# A nanobody against a ribonuclease P protein

The target is the ribonuclease P protein component of Fermentibacteria bacterium.

Target sequence: MPEDARAGSVSYPKLNHRTLKKLNRRWQFEKLFRKGGYFRGKVLKARYSRNSLGCLRLGFSVSAKKGNAVKRNLFRRRLKQYSVEKEQKTGFDAVILPTVKLDAVVYREMISDMEKLCLLVENGAEES

Starting nanobody, numbered sequentially along its chain: QVQLQESGGGLVQAGGSLRLSCAASGSIISDYMVGWYRQAPGKLRELVAAIITDDSKMYADSVKGRFTISRDNAKNTVYLQMNSLKAEDTAVYYCNALDIEYPPGPDYWGQGTQVTVSS

In silico complex, binder last:
């Protein structure tokens, strides 16, 4: 698919090269953990910061104490899929962590938490 | 709450190797994001390498391929293996542990260990 040919043409197949980018782990994780905004939902929490890229860039910090490798990979994969499919006016970077053991994470609650985070970022810095 | 003690610094010739250790007491080191930072005279402290609670690792571009961070949970210690050392690696190296499970989390610093690379 030609990547930047979205104007006036057939339905674009959903992927934006920017929504597939990962956070640069060097400065972005450290900066996010130290200075980022804070969000806590039912099954996940995040440190986040607005970006100028117009897309979501997600990083993940999932301790082995939260679940085995299969469950940790599923958690990451589902959230990556969400970020690829999500249309967001205000782009942001976020590092995502589970708040509970992964056995207790329900998919709908993950999505609800992510929707709340996205709404928080869209509303700007009204709270913090 | 967690106390960190760095060791393993010293004087080494360019091209040589050193292994830094960050031994933790008072808490389990694997519960923290642990980073090695360095500060040369007259410069700001910079991140060199970090390991987070899920064992993911990060490196500054200037050290990638030469330095390796690792964690030994049985010894409650984080290591920085530094190979192919250059004069520009001369700095005081600090260990930092950041609690990322309780934002805004406290962080803890060691006292630092000097690394000097001579030509």
């Amino acid at each position: 698919m030609p990547e930047d040919a979205r104007a006036g043409s057939v339905s674009y197949p959903k992927l934006n090269h920017r929504t597939l980018k990962k956070l640069n782990r060097r400065w972005q994780f450290e900066k996010l953990f130290r200075k980022g905004g804070y969000f806590r939902g039912k099954v996940l929490k995040a440190r986040y910061s607005r970006n100028s890229l117009g897309c979501l860039r997600l990083g993940f910090s999932v301790s082995a104490k939260k679940g085995n490798a299969v469950k940790r990979n599923l958690f990451r994969r589902r959230l990556k899929q969400y970020s690829v499919e999500k249309e967001q006016k205000t782009g942001f970077d976020a590092v995502i962590l589970p708040t509970v053991k992964l056995d207790a994470v329900v998919y709908r609650e993950m999505i609800s938490d992510m929707e709340k985070l996205c709404l928080l970022v869209e509303n700007g810095a009204e709270e913090s | 709450q967690v106390q960190l003690q760095e060791s393993g610094g010293g004087l080494v010739q360019a091209g040589g190797s050193l292994r830094l250790s960050c031994a933790a007491s008072g808490s389990i080191i694997s519960d923290y994001m642990v980073g090695w930072y360095r500060q040369a005279p007259g410069k700001l402290r910079e991140l060199v390498a970090a390991i987070i609670t899920d064992d993911s690792k990060m490196y500054a571009d200037s050290v990638k391929g030469r330095f390796t961070i690792s964690r030994d949970n049985a010894k409650n210690t984080v290591y920085l293996q530094m190979n192919s050392l250059k004069a520009e690696d001369t700095a005081v190296y600090y260990c930092n542990a950041l609690d990322i499970e309780y934002p805004p989390g406290p962080d803890y610093w060691g006292q630092g260990t000097q690394v000097t690379v001579s030509s």

All structures and binding outcomes described here are computed predictions, and none comes from an assay.

## Trial 1: E101->M

The mutation E101->M in CDR3 was inferior by the score to its parent, the starting design. The glutamate had formed a salt bridge with target K45, and the variant could not be placed reliably on the target. Methionine is similarly long but uncharged, so the lost charge pairing was a likely cause.

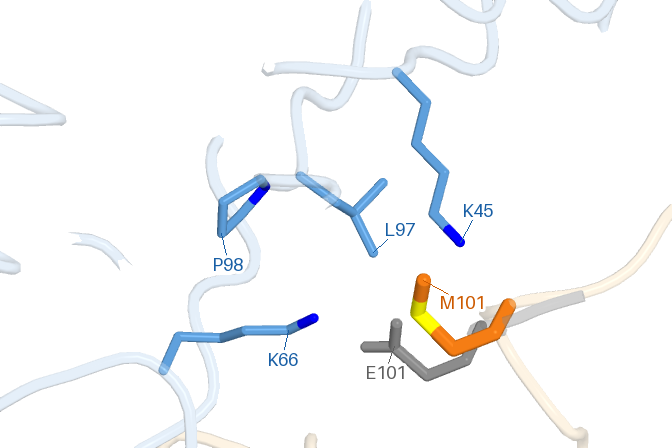
E101->M laid onto the parent's pose near target K45, K66, L97 and P98, with the old side chain gray, the new one orange and target residues blue. Only one of the repeated predictions is pictured each time, with dashes for its possible hydrogen bonds; the text goes by what most predictions agree on, which may be fewer bonds.

## Trial 2: L98->P

By the score, L98->P in CDR3 was inferior to the parent. The leucine had rested against F33 and R34 on a target helix, whereas no dependable binding mode emerged with proline. Proline has less reach, restricts the backbone and lacks an amide hydrogen, any of which could have disturbed the loop.

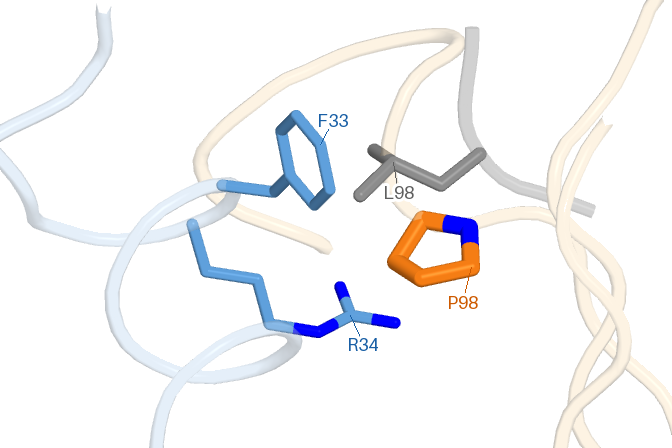
L98->P overlaid on the parent's pose beside target F33 and R34.

## Trial 3: I100->N

I100->N, also in CDR3, gave a design inferior by the score. Isoleucine had made a nonpolar contact with the ring of target F33, and with asparagine the arrangement of the complex was uncertain. A polar amide was probably a poor substitute for a branched hydrocarbon on this aromatic surface.

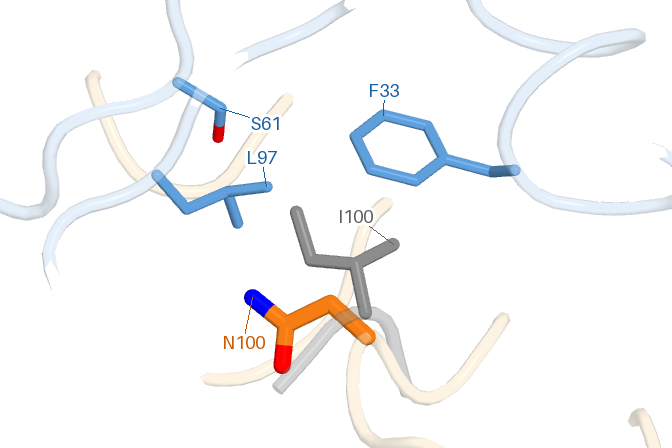
I100->N superimposed on the parent's pose, with target F33, S61 and L97.

## Trial 4: P103->Q

The score rated P103->Q inferior to the parent. This CDR3 proline had lain against Y38 on a target strand, and the glutamine variant found no convincing placement. Proline rings often sit well on aromatic faces and also stiffen loops, and a flexible glutamine may have sacrificed both benefits.

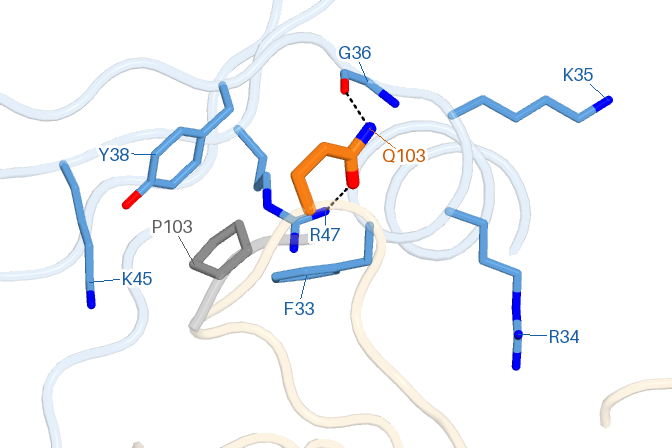
P103->Q with target F33, R34, K35, G36, Y38, K45 and R47.

## Trial 5: P104->A

At the next CDR3 position, P104->A proved inferior by the score. The proline had made no consistent contact with the target, yet the alanine variant could not be positioned with confidence. The contacts did not explain this result, although the two consecutive prolines may have helped hold the loop in shape.

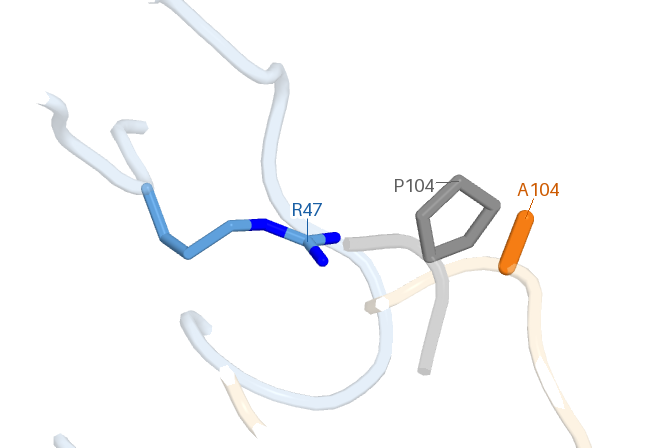
P104->A shown with target R47.

## Trial 6: I52->R

In CDR2, I52->R was inferior by the score. The isoleucine had leaned on target F29, and its replacement left the binding mode unresolved. Arginine exchanged a compact hydrophobic group for a long cationic one, which plausibly suited neither the phenyl ring nor the nearby target R25 and R26.

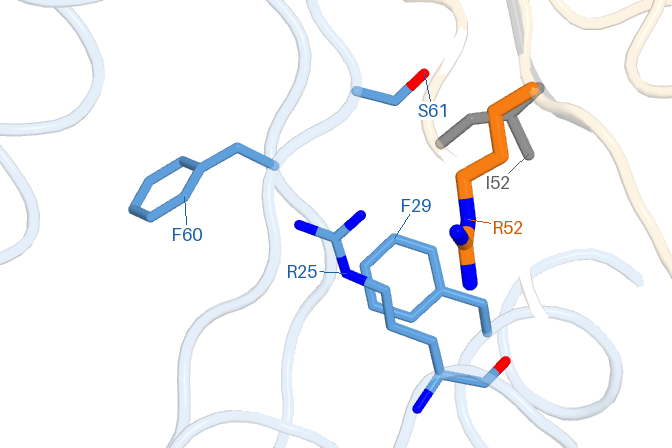
I52->R laid onto the parent's pose among target R25, F29, F60 and S61.

## Trial 7: T53->F

The CDR2 mutation T53->F came out inferior to the parent by the score. Threonine had only grazed target S61 and S63, and no trustworthy complex was predicted with phenylalanine. Since there was little contact to lose, the large ring may simply have lacked room.

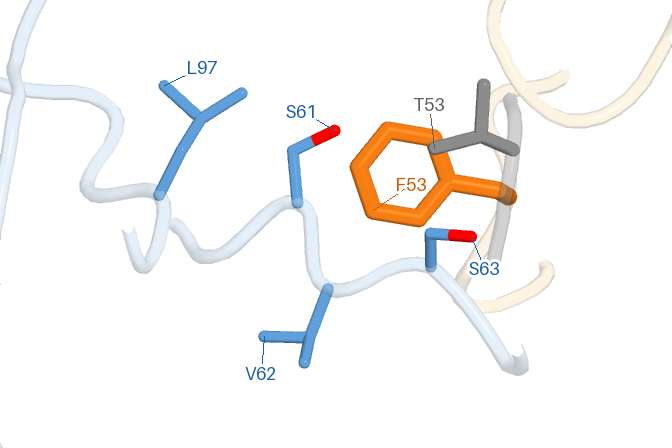
T53->F near target S61, V62, S63 and L97.

## Trial 8: M33->R

Judged by the score, M33->R in CDR1 was inferior. The binder's methionine had fitted against target E30 and F33, while the arginine variant had no well-defined position on the target. Arginine might in principle have paired with E30, but the result suggested that a pliable, uncharged side chain suited this helix better.

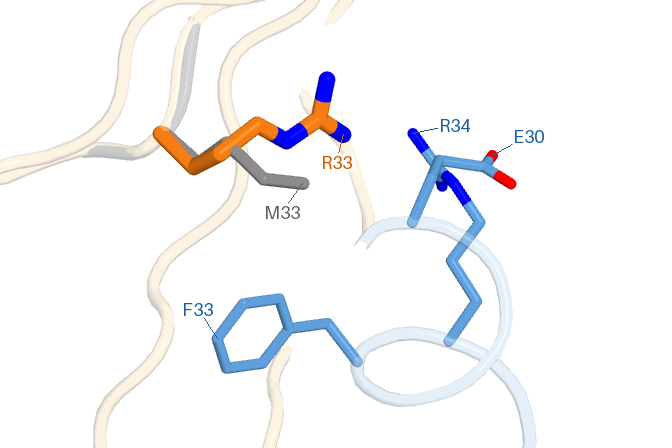
M33->R overlaid on the parent's pose next to target E30, F33 and R34.

## Trial 9: I100->L

I100->L in CDR3 was inferior by the score to the parent, which was still the starting design. Isoleucine's contact with target F33 again gave way to an uncertain complex. Leucine has the same size and a similar hydrophobicity but branches one carbon farther from the backbone. Together with the asparagine result, this suggested that the position depended on isoleucine's particular shape.

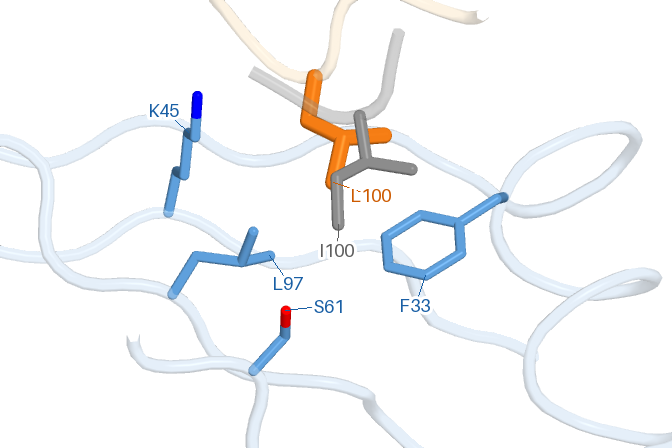
I100->L with target F33, K45, S61 and L97.

## Trial 10: M58->D

The CDR2 mutation M58->D was far superior by the score and became the new parent. Methionine had lain against target R26 and F29. Aspartate instead nestled against R25 and R26, forming a salt bridge with R25 and a hydrogen bond to the backbone of R26. A short carboxylate can pair with an arginine and accept a bond from a backbone amide, and this double role probably underlay the gain.

The nanobody also settled into a different position. Its M33 gained contacts with target R26 and F29, and its framework Y37 traded hydrogen bonds to target E30 and R34 for one to R26. Framework L47 lost touch with target W27. The benefit may therefore have come partly from this wider reorganization around target R26.

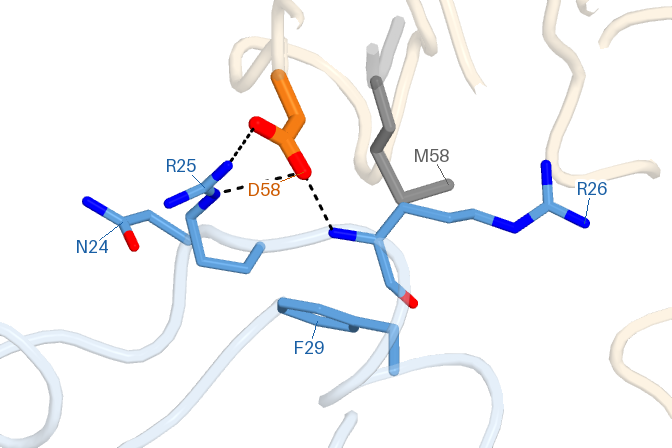
M58->D beside target N24, R25, R26 and F29.

## Trial 11: I52->N

Made on the parent carrying D58, I52->N in CDR2 was far inferior by the score. Isoleucine had by then been in contact with target N24, R25, R26 and F29, and asparagine replaced all of this with a hydrogen bond to target S61.

The binder moved and regained several contacts of the starting design. Its Y37 bonded again to target E30 and R34, its L47 returned to target W27, and its M33 and Y37 both left R26. As with arginine earlier, a polar side chain seemed unable to replace the nonpolar packing at position 52.

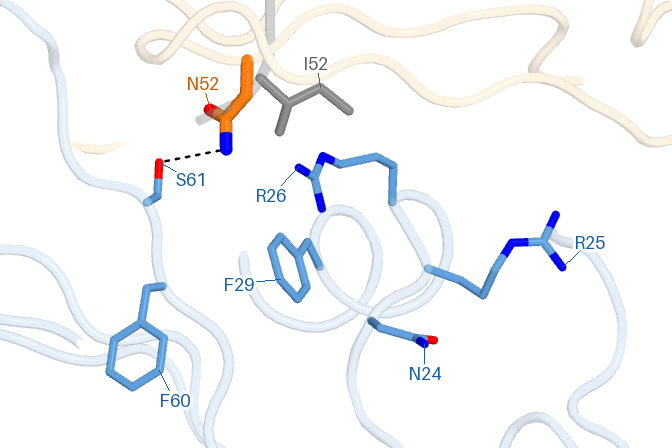
I52->N among target N24, R25, R26, F29, F60 and S61.

## Trial 12: P103->F

The score placed P103->F in CDR3 far inferior to the parent. In this parent the proline had no persistent target contact. Phenylalanine reached target Y38 and R47, and binder E101 gained a backbone hydrogen bond to target K45. However, binder Y102 lost its own contacts with Y38 and R47, and binder P104 parted from target R34. The new ring thus appeared to displace a neighbor that already covered the site, while removing a proline that may have organized the loop.

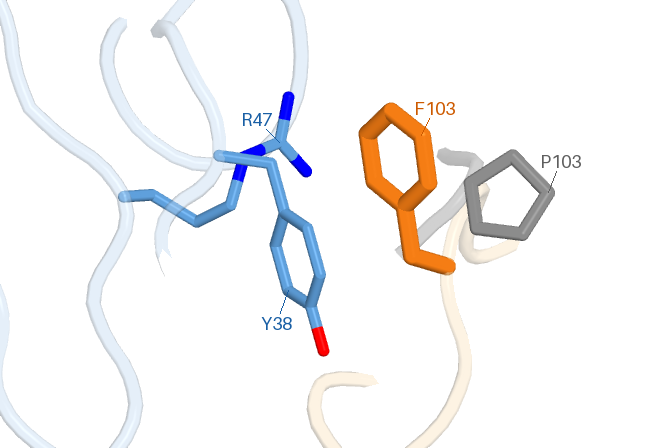
P103->F with target Y38 and R47.

## Trial 13: M33->F

M33->F in CDR1 yielded a variant far inferior by the score. The methionine had spanned target R26, F29, E30 and F33, whereas phenylalanine touched only E30 and F33. The nanobody was repositioned: its Y37 and A50 left target R26, Y37 returned to target E30 and R34, and its P103 met target Y38. A rigid ring probably could not follow the helix surface as methionine did. With arginine also inferior here, the position seemed to need both flexibility and nonpolar character.

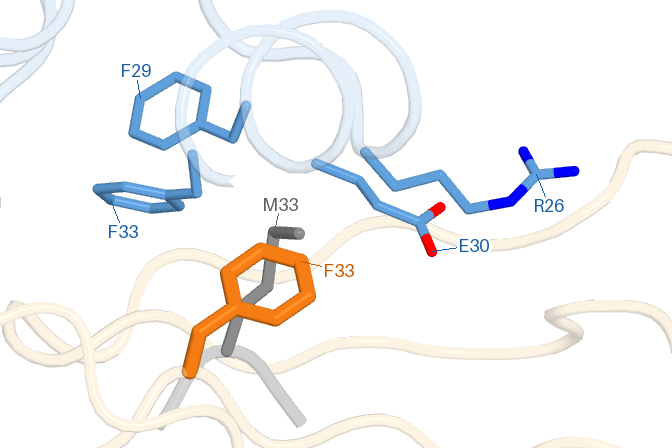
M33->F alongside target R26, F29, E30 and F33.

## Trial 14: T53->S

By the score, T53->S in CDR2 was superior, and it joined D58 in the new parent. Threonine had been touching target F29 and F60. Serine lay against target F33 and S61 and formed a hydrogen bond to the backbone of F60, in a target strand. Elsewhere, framework W109 gained a contact with target A7. Removing a methyl group while keeping the hydroxyl may have let the residue approach the strand more favorably, consistent with the earlier result for bulky phenylalanine.

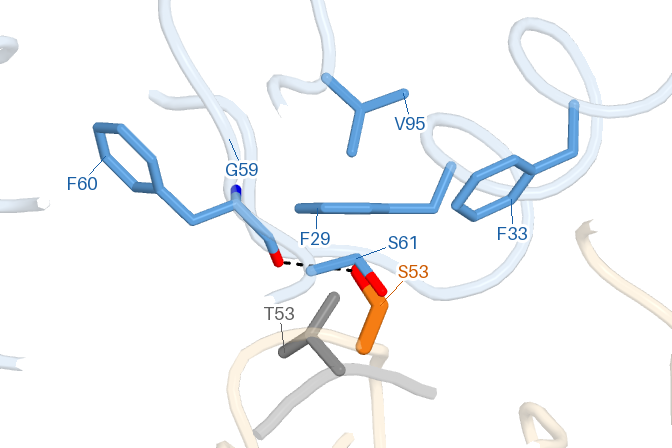
T53->S with target F29, F33, G59, F60, S61 and V95.

## Trial 15: P103->F

Repeated on the parent with S53 and D58, the CDR3 mutation P103->F was far inferior by the score. The proline again had no lasting target contact, and this time the variant could not be reliably placed at all. Direct contacts offered no explanation, but every substitution tried here was consistent with proline maintaining the conformation of CDR3.

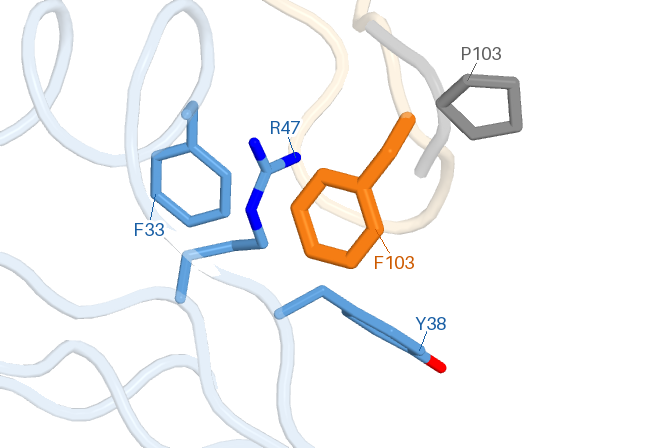
P103->F near target F33, Y38 and R47.

## The final design

The best design carried T53->S + M58->D. It was far superior to the starting nanobody by the score, and its interface was predicted with confidence.

Final sequence: QVQLQESGGGLVQAGGSLRLSCAASGSIISDYMVGWYRQAPGKLRELVAAIISDDSKDYADSVKGRFTISRDNAKNTVYLQMNSLKAEDTAVYYCNALDIEYPPGPDYWGQGTQVTVSS

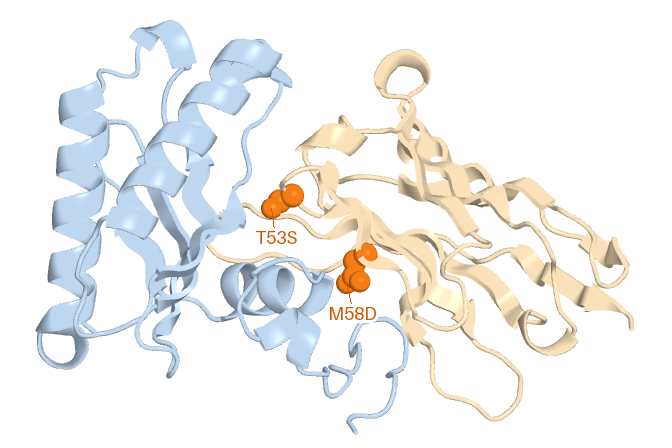
The whole final complex, with the target pale blue, the binder pale orange and the side chains that differ from the start as orange spheres.

## What the target wants from a binder

The predictions favored a binder gathered around target R25 and R26. A short acidic side chain at binder position 58 engaged both, while binder Y37 and N96 formed hydrogen bonds to R26. Along the target helix bearing F29, E30 and F33, the preference was for nonpolar side chains of particular shapes: flexible M33, β-branched I52 and I100, and L98. Binder position 53 was best served by a small hydroxyl residue able to reach the backbone of target F60.

Acidic residues also met other basic groups of the target, with binder E101 paired to K45, D31 to K65 and D107 to R34. Of these, only E101 was tested, and D107 also lay close to the like charge of target E30. Binder Y102 covered target Y38 and R47, and the prolines at 103 and 104 appeared worth keeping even when they made no steady contact.

The predictions disfavored arginine or asparagine in the nonpolar positions where they were tried, aromatic bulk at binder positions 33, 53 and 103, proline at 98, and loss of the charge at 101. Even a close isomer at position 100 was unfavorable, and new contacts did not help when they displaced those around target R26 or along CDR3.